# Side-chain replacements in a minibinder against a sigma-70 family factor

The target is a sigma-70 family RNA polymerase sigma factor from Microbacteriaceae.

Target sequence: MSEALTSVTEPGKTVQARAEEVIRREAPALLAYFERRTPPSDAPDLLGETLLVAWRRAASLPADDQAARMWLFGVARRVLSTYRRGNIRRQALVERLRVERAAAPTPSPYDSELSLALAELAPIDSEIIRLLHWDGFTLLEIAQHLGRPAGTIRSRYSRARTALRARLE

Starting binder sequence: NEDIEKLEKLIEKLKKKFKKRGMEGIFEILNQAFISSFAKASDEEDAEKRLKKIIKFFEKILKELEEEDQ

Modelled complex:
């Protein structure tokens, strides 16, 4: 009992050693987080960016494991936001070119019923669904992660879940 | 072939840089993620694109770590 508590608080452990421990524990969830939000070929890059930012900012890593996890997902969210800003113009251009040149529409390779239903929700609502059901967040953690009031997240989740269920029947 | 040889050299250099910083486990995690991504390639063209992305990312990281050493 006391050895585990002592090892967590022992002054001999470097800030970097602590960061590696947290990173090793959370990396599978971070990779899955990116895989659900980006093309598969881009997810490892975003994981790498996240891990390097975390290592360089290891002094800011909270001592509490849950807070450290939330901090690390905050880094991941920022990395993802930067990636998306760079891709928005590129994706819009690609879509315009496809519409102008296609003789007939081609189906999307990932047009599952669930994926289409999620795409119909407001971006924040689909993100709440993903964070709760796939990323293992509680509604309170989602509120903290997104910087929104907990009551707002709770009400948006309730409405989004109802809308999603109605579309999937 | 040429891209694979380049990747092997990058991995060797990155292992040393990560080991120097006590981050061998982090590099193993990254390497496994890239191997999994490569294995998911749908065809040879997709595999080539993924390989080039891995190389570009590793080159970027190596440059950053070399700059830290200077």
């Amino acid at each position: 009992m006391s050895e585990a508590l002592t090892s967590v608080t022992e002054p001999g452990k470097t800030v970097q050693a602590r960061a590696e421990e947290v990173i090793r524990r959370e990396a599978p969830a971070l990779l899955a987080y990116f895989e659900r939000r980006t093309p598969p070929s881009d997810a490892p890059d975003l994981l790498g960016e996240t891990l390097l930012v975390a290592w360089r900012r290891a002094a800011s890593l909270p001592a509490d494991d849950q807070a450290a996890r939330m901090w690390l997902f905050g880094v991941a969210r920022r990395v993802l936001s930067t990636y998306r800003r760079g891709n928005i113009r590129r994706q819009a251009l690609v879509e315009r070119l496809r519409v102008e040149r296609a003789a007939a529409p081609t189906p999307s390779p990932y047009d599952s019923e669930l994926s289409l239903a999620l795409a119909e929700l407001a971006p924040i609502d689909s993100e709440i669904i993903r964070l709760l059901h796939w990323d293992g967040f509680t509604l309170l953690e989602i509120a903290q992660h997104l910087g929104r009031p907990a009551g707002t997240i709770r009400s948006r989740y309730s409405r989004a879940r109802t809308a999603l269920r109605a579309r999937l029947e | 072939n040429e891209d694979i040889e380049k990747l092997e050299k990058l991995i060797e250099k990155l292992k040393k840089k990560f080991k120097k910083r006590g981050m061998e486990g982090i590099f193993e995690i990254l390497n496994q993620a890239f191997i999994s991504s490569f294995a998911k390639a749908s065809d040879e063209e997709d595999a080539e694109k993924r390989l080039k992305k891995i190389i570009k990312f590793f080159e970027k990281i190596l440059k950053e770590l070399e700059e830290e050493d200077q």

All structures and effects described here are model-based predictions, and none has been tested experimentally.

## The centre of the binding face

The L30I+K60R mutant is set against the starting design, and its predicted binding is superior. In the binder's second helix, L30 rests against target G48, where the absence of a side chain leaves room for a close approach. The branched I30 keeps that contact and also reaches target L52. In the third helix, R60 preserves the salt bridge of K60 with target E49. The added hydrophobic contact may explain the gain, although the replacements are not separated here. Both enter the running best.

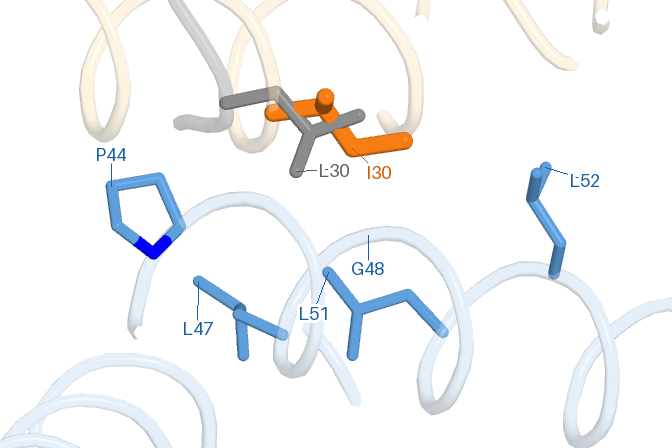
L30I near target G48, L51 and L52, with the old side chain in gray, the new one in orange and target residues in blue. The close-ups each come from a single predicted structure, whose polar contacts are dashed; a bond that most other predictions lack is treated as absent in the text.

The F27L+S37N mutant is predicted to bind the target better than the running best. Binder position 27 has no stable target contact with either side chain. Further along the second helix, S37 lies against target P44; the longer N37 does so too, while its amide forms hydrogen bonds with target E35 and the backbone of P40. These bonds are the likelier source of the gain, and both replacements are carried forward.

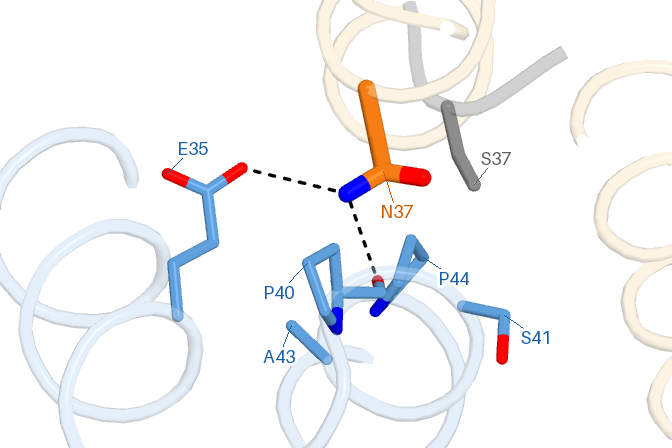
S37N beside target E35, P40 and P44.

## The rim at target E20 and R24

With G25E+F34Y, engagement with the target likely fades sharply, and the running best stands. Binder G25, in the second helix, only grazes target E20 and R24. E25 forms a salt bridge with R24 but presses its negative charge against E20, and binder E28 loses its own bridge to R24. Y34 keeps the contacts of F34 with target P44 and D45 and adds a hydrogen bond to D45, without rescuing the mutant.

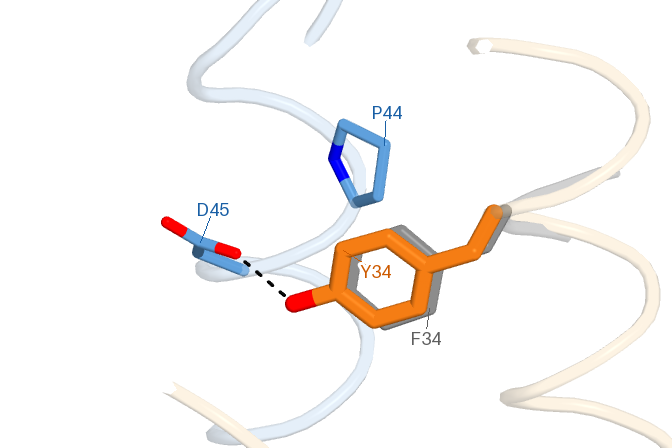
F34Y beside target P44 and D45.

Set against the running best, G25E+N31Q is far inferior in predicted binding. Neither N31 nor Q31 of the binder makes lasting contact with the target. E25 again pairs with target R24 while crowding E20, and the contact of binder I26 with E20 disappears, as does the hydrogen bond from binder N37 to target E35. Suspicion therefore falls on position 25.

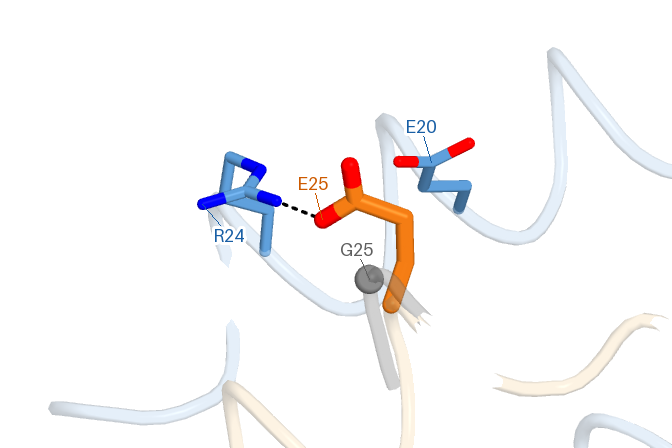
G25E, from the G25E+N31Q mutant, beside target E20 and R24.

The G25E+I61V mutant is expected to bind much worse. In the third helix, the smaller V61 still meets target L52, as I61 does. E25 repeats its mixture of attraction and repulsion, while binder I26 loses target E20 and binder E28 loses R24. A large loss with each different partner replacement suggests that glutamate suits this rim poorly.

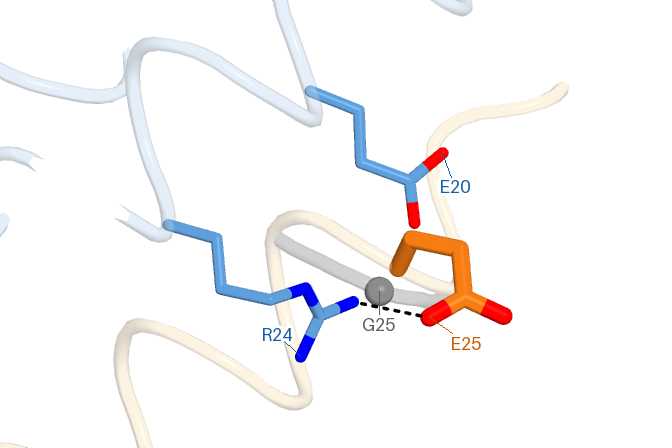
G25E, from the G25E+I61V mutant, beside target E20 and R24.

## The surface around target P44 and D45

For F34M+F57I, engagement likely weakens greatly. Binder F34 covers target P44 and D45, and F57, in the third helix, covers D45 and G48. M34 retains only P44 and I57 only D45. Binder R60 gains a salt bridge with target D45, but N37 loses its bond to E35. Flat aromatic rings probably cover this shallow surface better than aliphatic chains do.

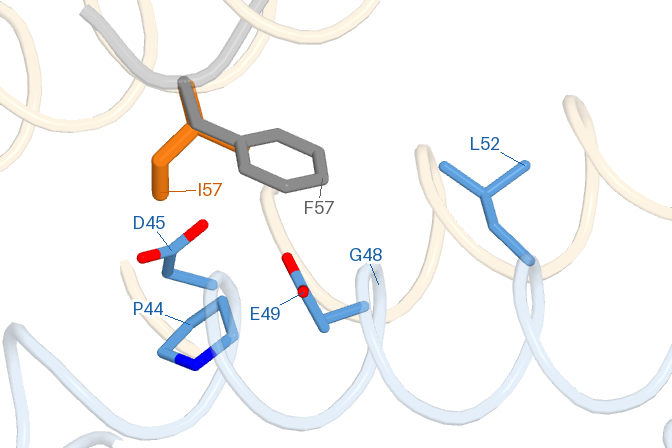
F57I among target D45, G48 and L52.

The predicted binding of I30N+K53R is indistinguishable from that of the running best, which is retained. N30 trades the contacts of I30 with target G48 and L52 for a hydrogen bond to the backbone of P44. In the third helix, R53 keeps the S41 contact and D42 salt bridge of K53 and also bridges to target D45. Binder I54 gains P44, while I26 loses E20. The polar gains may offset the lost packing.

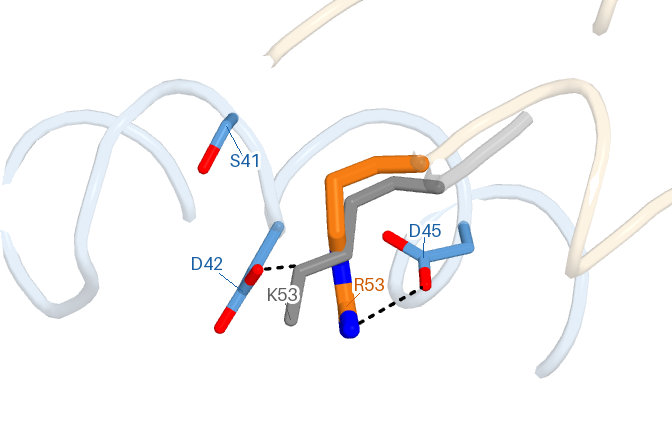
K53R beside target S41, D42 and D45.

The I30L+F34Y mutant is modelled to bind worse. Restoring leucine at binder position 30 gives up target L52, and binder I29 loses L51. Y34 stays against target P44 and hydrogen-bonds to D45, but no longer lies against that aspartate as F34 does. The hydroxyl apparently fails to repay the reduced packing.

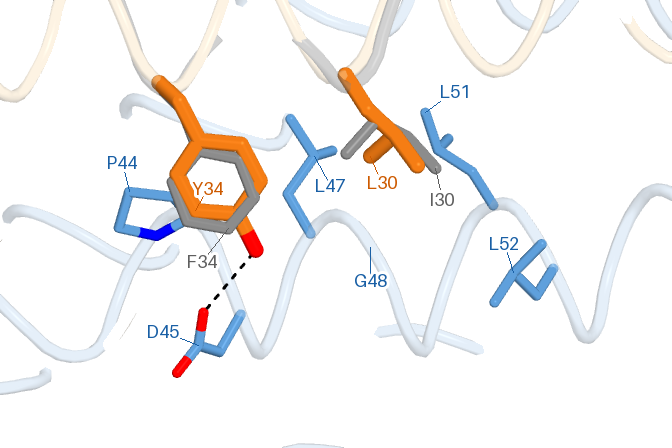
I30L and F34Y near target P44, D45, G48 and L52.

Engagement of G25A+N37D likely falls steeply. Where binder G25 hardly reaches the target, A25 sets a methyl group against E20. D37 touches target S41 and P44 but loses the hydrogen bonds of N37, as expected of a carboxylate that cannot donate to E35 or to a backbone carbonyl. Binder A33 gains contact with P44, yet either replacement could account for the decline.

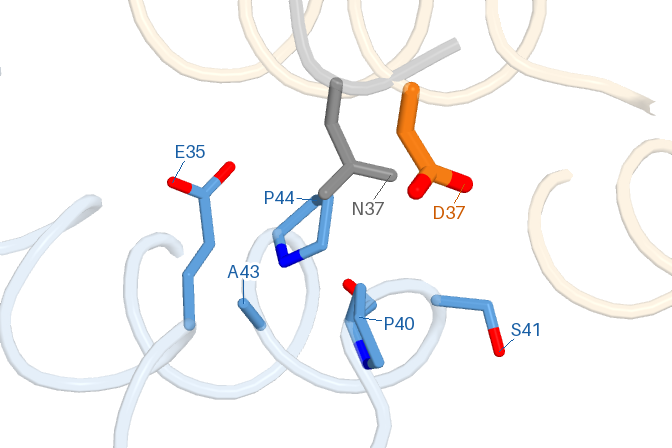
N37D beside target E35, P40, S41 and P44.

## The flanks of the interface

Compared with the running best, E28N+I29M shows far inferior predicted binding. In the second helix, neutral N28 abandons the salt bridge of E28 with target R24. The flexible M29 keeps the contacts of I29 with target I23 and R24 but misses L51, and the bond from binder N37 to E35 also goes. Lost charge pairing and lost hydrophobic contact may both contribute.

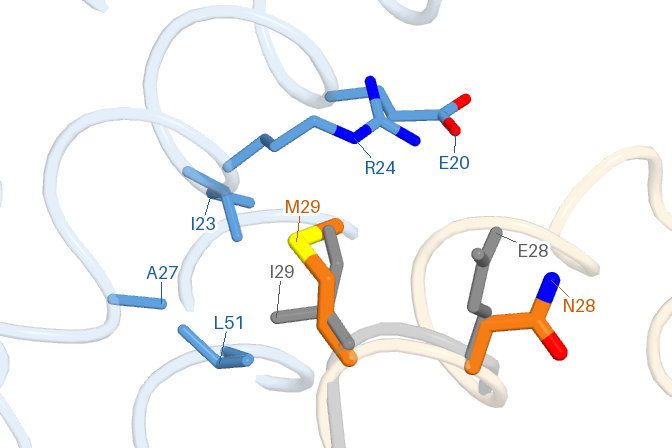
I29M and E28N near target I23, R24 and L51.

The N37V+R50M mutant is predicted to bind worse. V37 nestles against target L31, P40 and P44 but cannot make the side-chain hydrogen bonds of N37. In the third helix, M50 touches target S41 as R50 does, though without a positive charge. Nonpolar contact seems an inadequate substitute for polar groups at this end of the site.

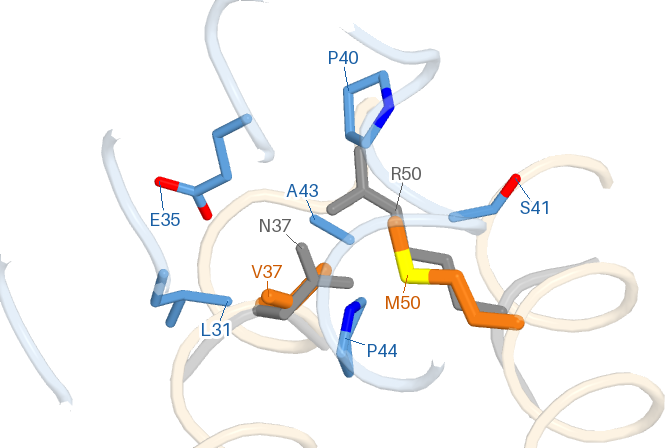
N37V and R50M near target L31, E35, P40, S41 and P44.

With G25K+R50F, engagement likely diminishes greatly. Binder K25 lies against target E20 without forming a salt bridge, despite the opposite charge, and F50 loses the hold of R50 on target S41. Binder I30 picks up target L51 as I29 loses it, and the E28 bridge to R24 and N37 bond to E35 disappear. Bulk at position 25 may matter more than charge.

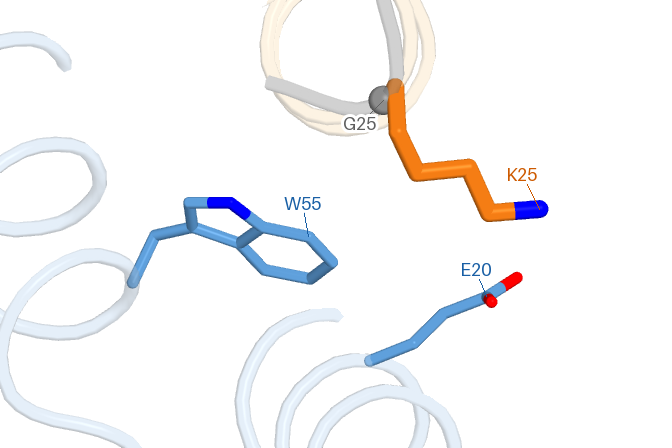
G25K near target E20 and W55, with the old binder laid onto the new pose.

When M23V+I26W is set against the running best, its computed binding is inferior. In the second helix, V23 keeps the contact of M23 with target W55 and adds Q16. The large W26 retains target I23 and W55, gives up the E20 contact of I26, and reaches A19, L51 and A54. Binder F18, R21 and L65 now meet W55, but F18 and I30 lose L52. The new packing thus seems to come at the expense of the centre.

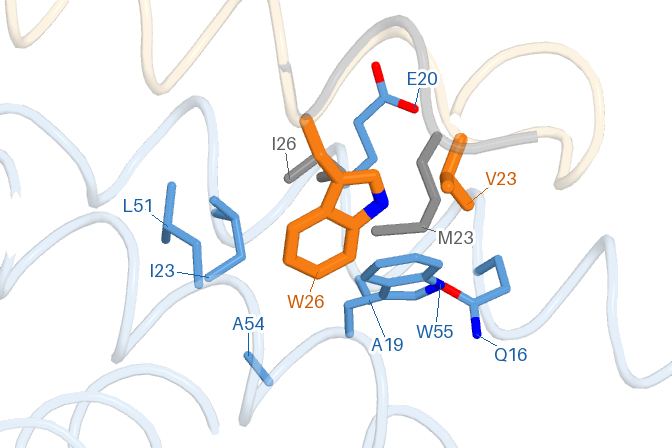
I26W and M23V among target Q16, I23, L51 and W55.

## The third helix and the target's acidic residues

The E28V+F57L mutant is expected to bind far worse. Binder V28 cannot replace the salt bridge of E28 with target R24, and L57 touches D45 without covering G48 as F57 does. Binder I30 loses target L52, although A33 gains L31. Both replacements repeat losses seen earlier at their positions, so neither can be singled out.

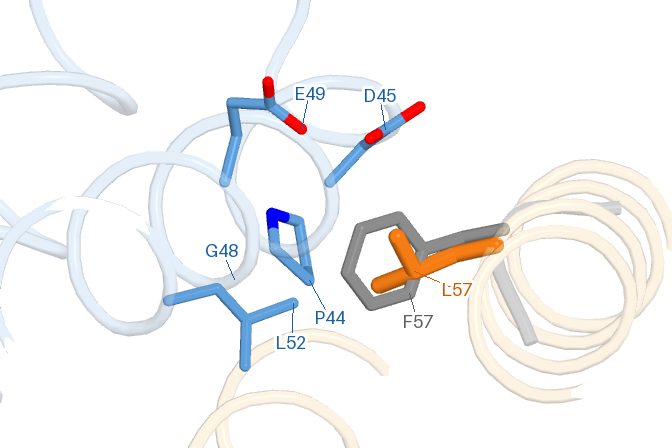
F57L near target D45, G48 and L52.

Engagement of K40R+F57W likely weakens. In the second helix, R40 preserves the salt bridge of K40 with target E35. W57 keeps the D45 and G48 contacts of F57, extends to target E49 and L52, and hydrogen-bonds to E49. These richer contacts do not explain the decline.

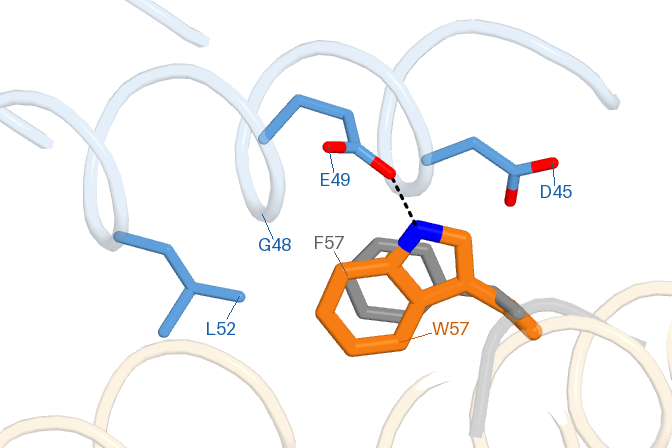
F57W among target D45, G48, E49 and L52.

Against the running best, M23F+K53E has much inferior predicted binding. Binder F23 adds target L52 to the W55 contact of M23. E53 still touches target S41, but puts a negative charge beside D42, where K53 forms a salt bridge. This repulsion is the likelier cause, and a new bridge from binder R60 to target D45 does not compensate.

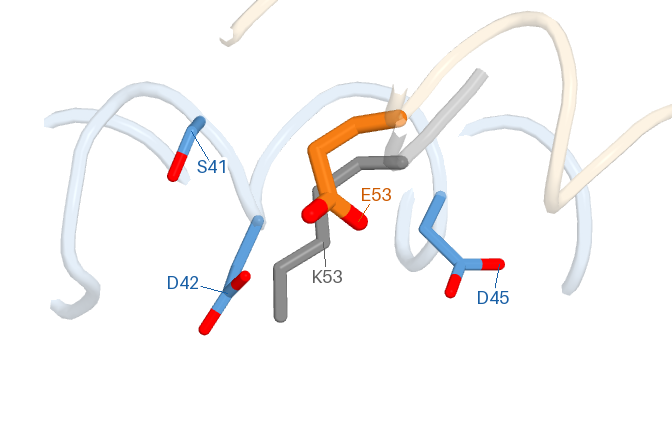
K53E beside target S41, D42 and D45.

## The second helix and the contact at target S41

The G25N+R50N mutant is modelled to bind much worse. Unlike G25, binder N25 leans on target E20 and hydrogen-bonds to it. The short N50 scarcely reaches target S41, which R50 contacts, and binder N37 loses its bond to E35. Acidic, basic, small and neutral polar side chains at position 25 all accompany large losses, suggesting that this close approach favors glycine.

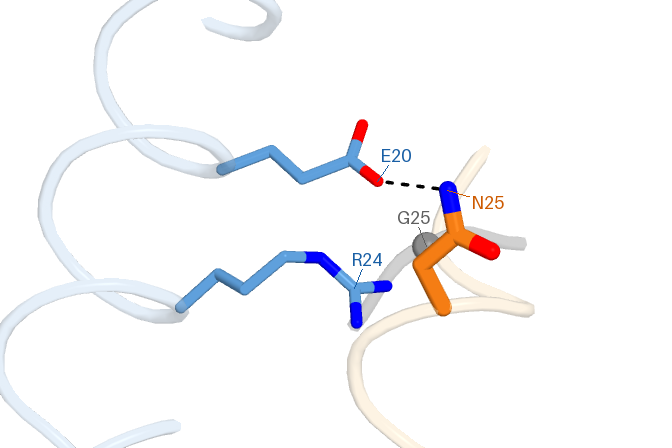
G25N beside target E20 and R24.

For M23L+I29Y, engagement likely drops severely. In the running best, binder M23 meets target W55, and I29 fits against I23, R24 and L51. The mutant cannot be placed on the target with confidence, so its contacts offer no explanation. Tyrosine may be too bulky at position 29, but this remains conjecture.

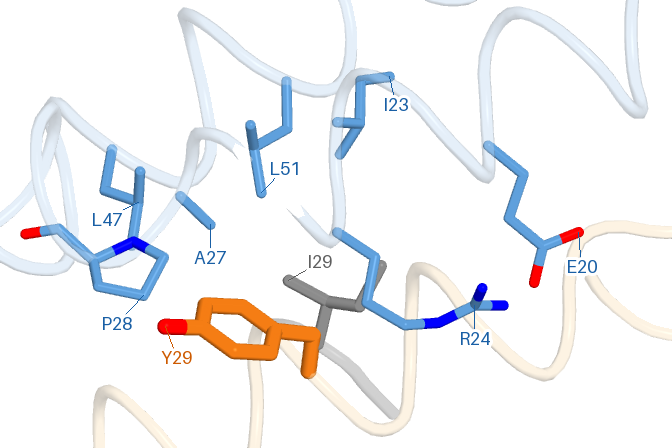
I29Y near target I23, R24 and L51, in an uncertain pose.

The I30V+R50V mutant proves far inferior to the running best in predicted binding. The shorter V30 keeps target G48 but loses the L52 contact of I30, and V50 has no stable contact where R50 meets S41. Binder I29 also loses target L51, and N37 its bond to E35. Shortening both side chains plausibly loosens the wider interface.

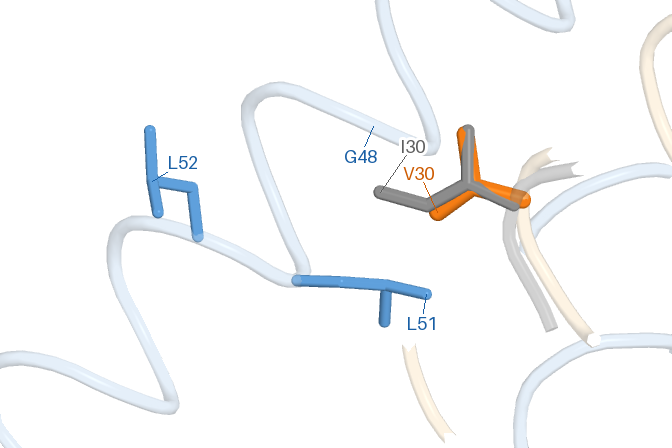
I30V near target G48, L51 and L52.

## What the target asks of a binder

The best design overall carries F27L+L30I+S37N+K60R. Its modelled interface is confident, and it is predicted to bind far better than the starting design.

Final binder sequence: NEDIEKLEKLIEKLKKKFKKRGMEGILEIINQAFISNFAKASDEEDAEKRLKKIIKFFERILKELEEEDQ

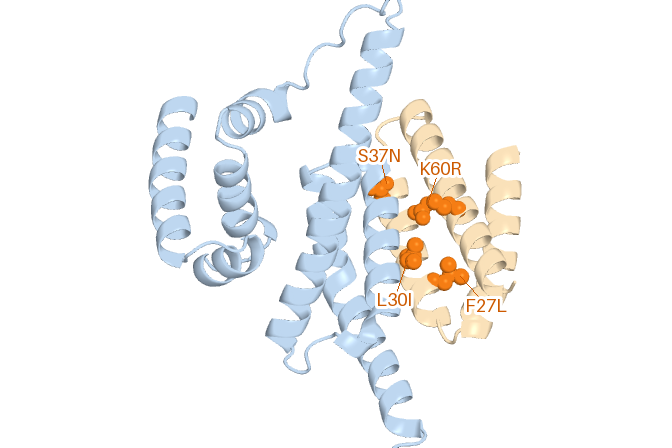
The final complex, with the target in pale blue, the binder in pale orange and side chains that differ from the start as orange spheres.

Because replacements come in pairs, individual preferences remain inferences. The predictions favor a closely fitted hydrophobic centre, with binder F34 and F57 covering target P44, D45 and G48, and I30 reaching G48 and L52. Asparagine at position 30 is tolerated in company with R53. Binder F18 and I61 also meet L52, while M23, I26 and I29 cover the patch formed by target I23, L51 and W55.

Around this centre, the predictions favor complementary polar groups: binder N37 donating hydrogen bonds to target E35 and the P40 backbone, a long side chain such as R50 against S41, and positive charges at 40, 53 and 60 facing E35, D42 and E49. Acidic binder residues suit the target's arginines, with E28 facing R24 and E68 facing R56.

The predictions disfavor any tested substitute for binder G25, acids at 37 or 53, loss of the charge at 28, and aliphatic replacements for the phenylalanines at 34 and 57. Extra bulk brings no predicted benefit either, since the mutants with tryptophan at 26 or 57, or tyrosine at 29 or 34, all fall below the running best, even where they gain contacts.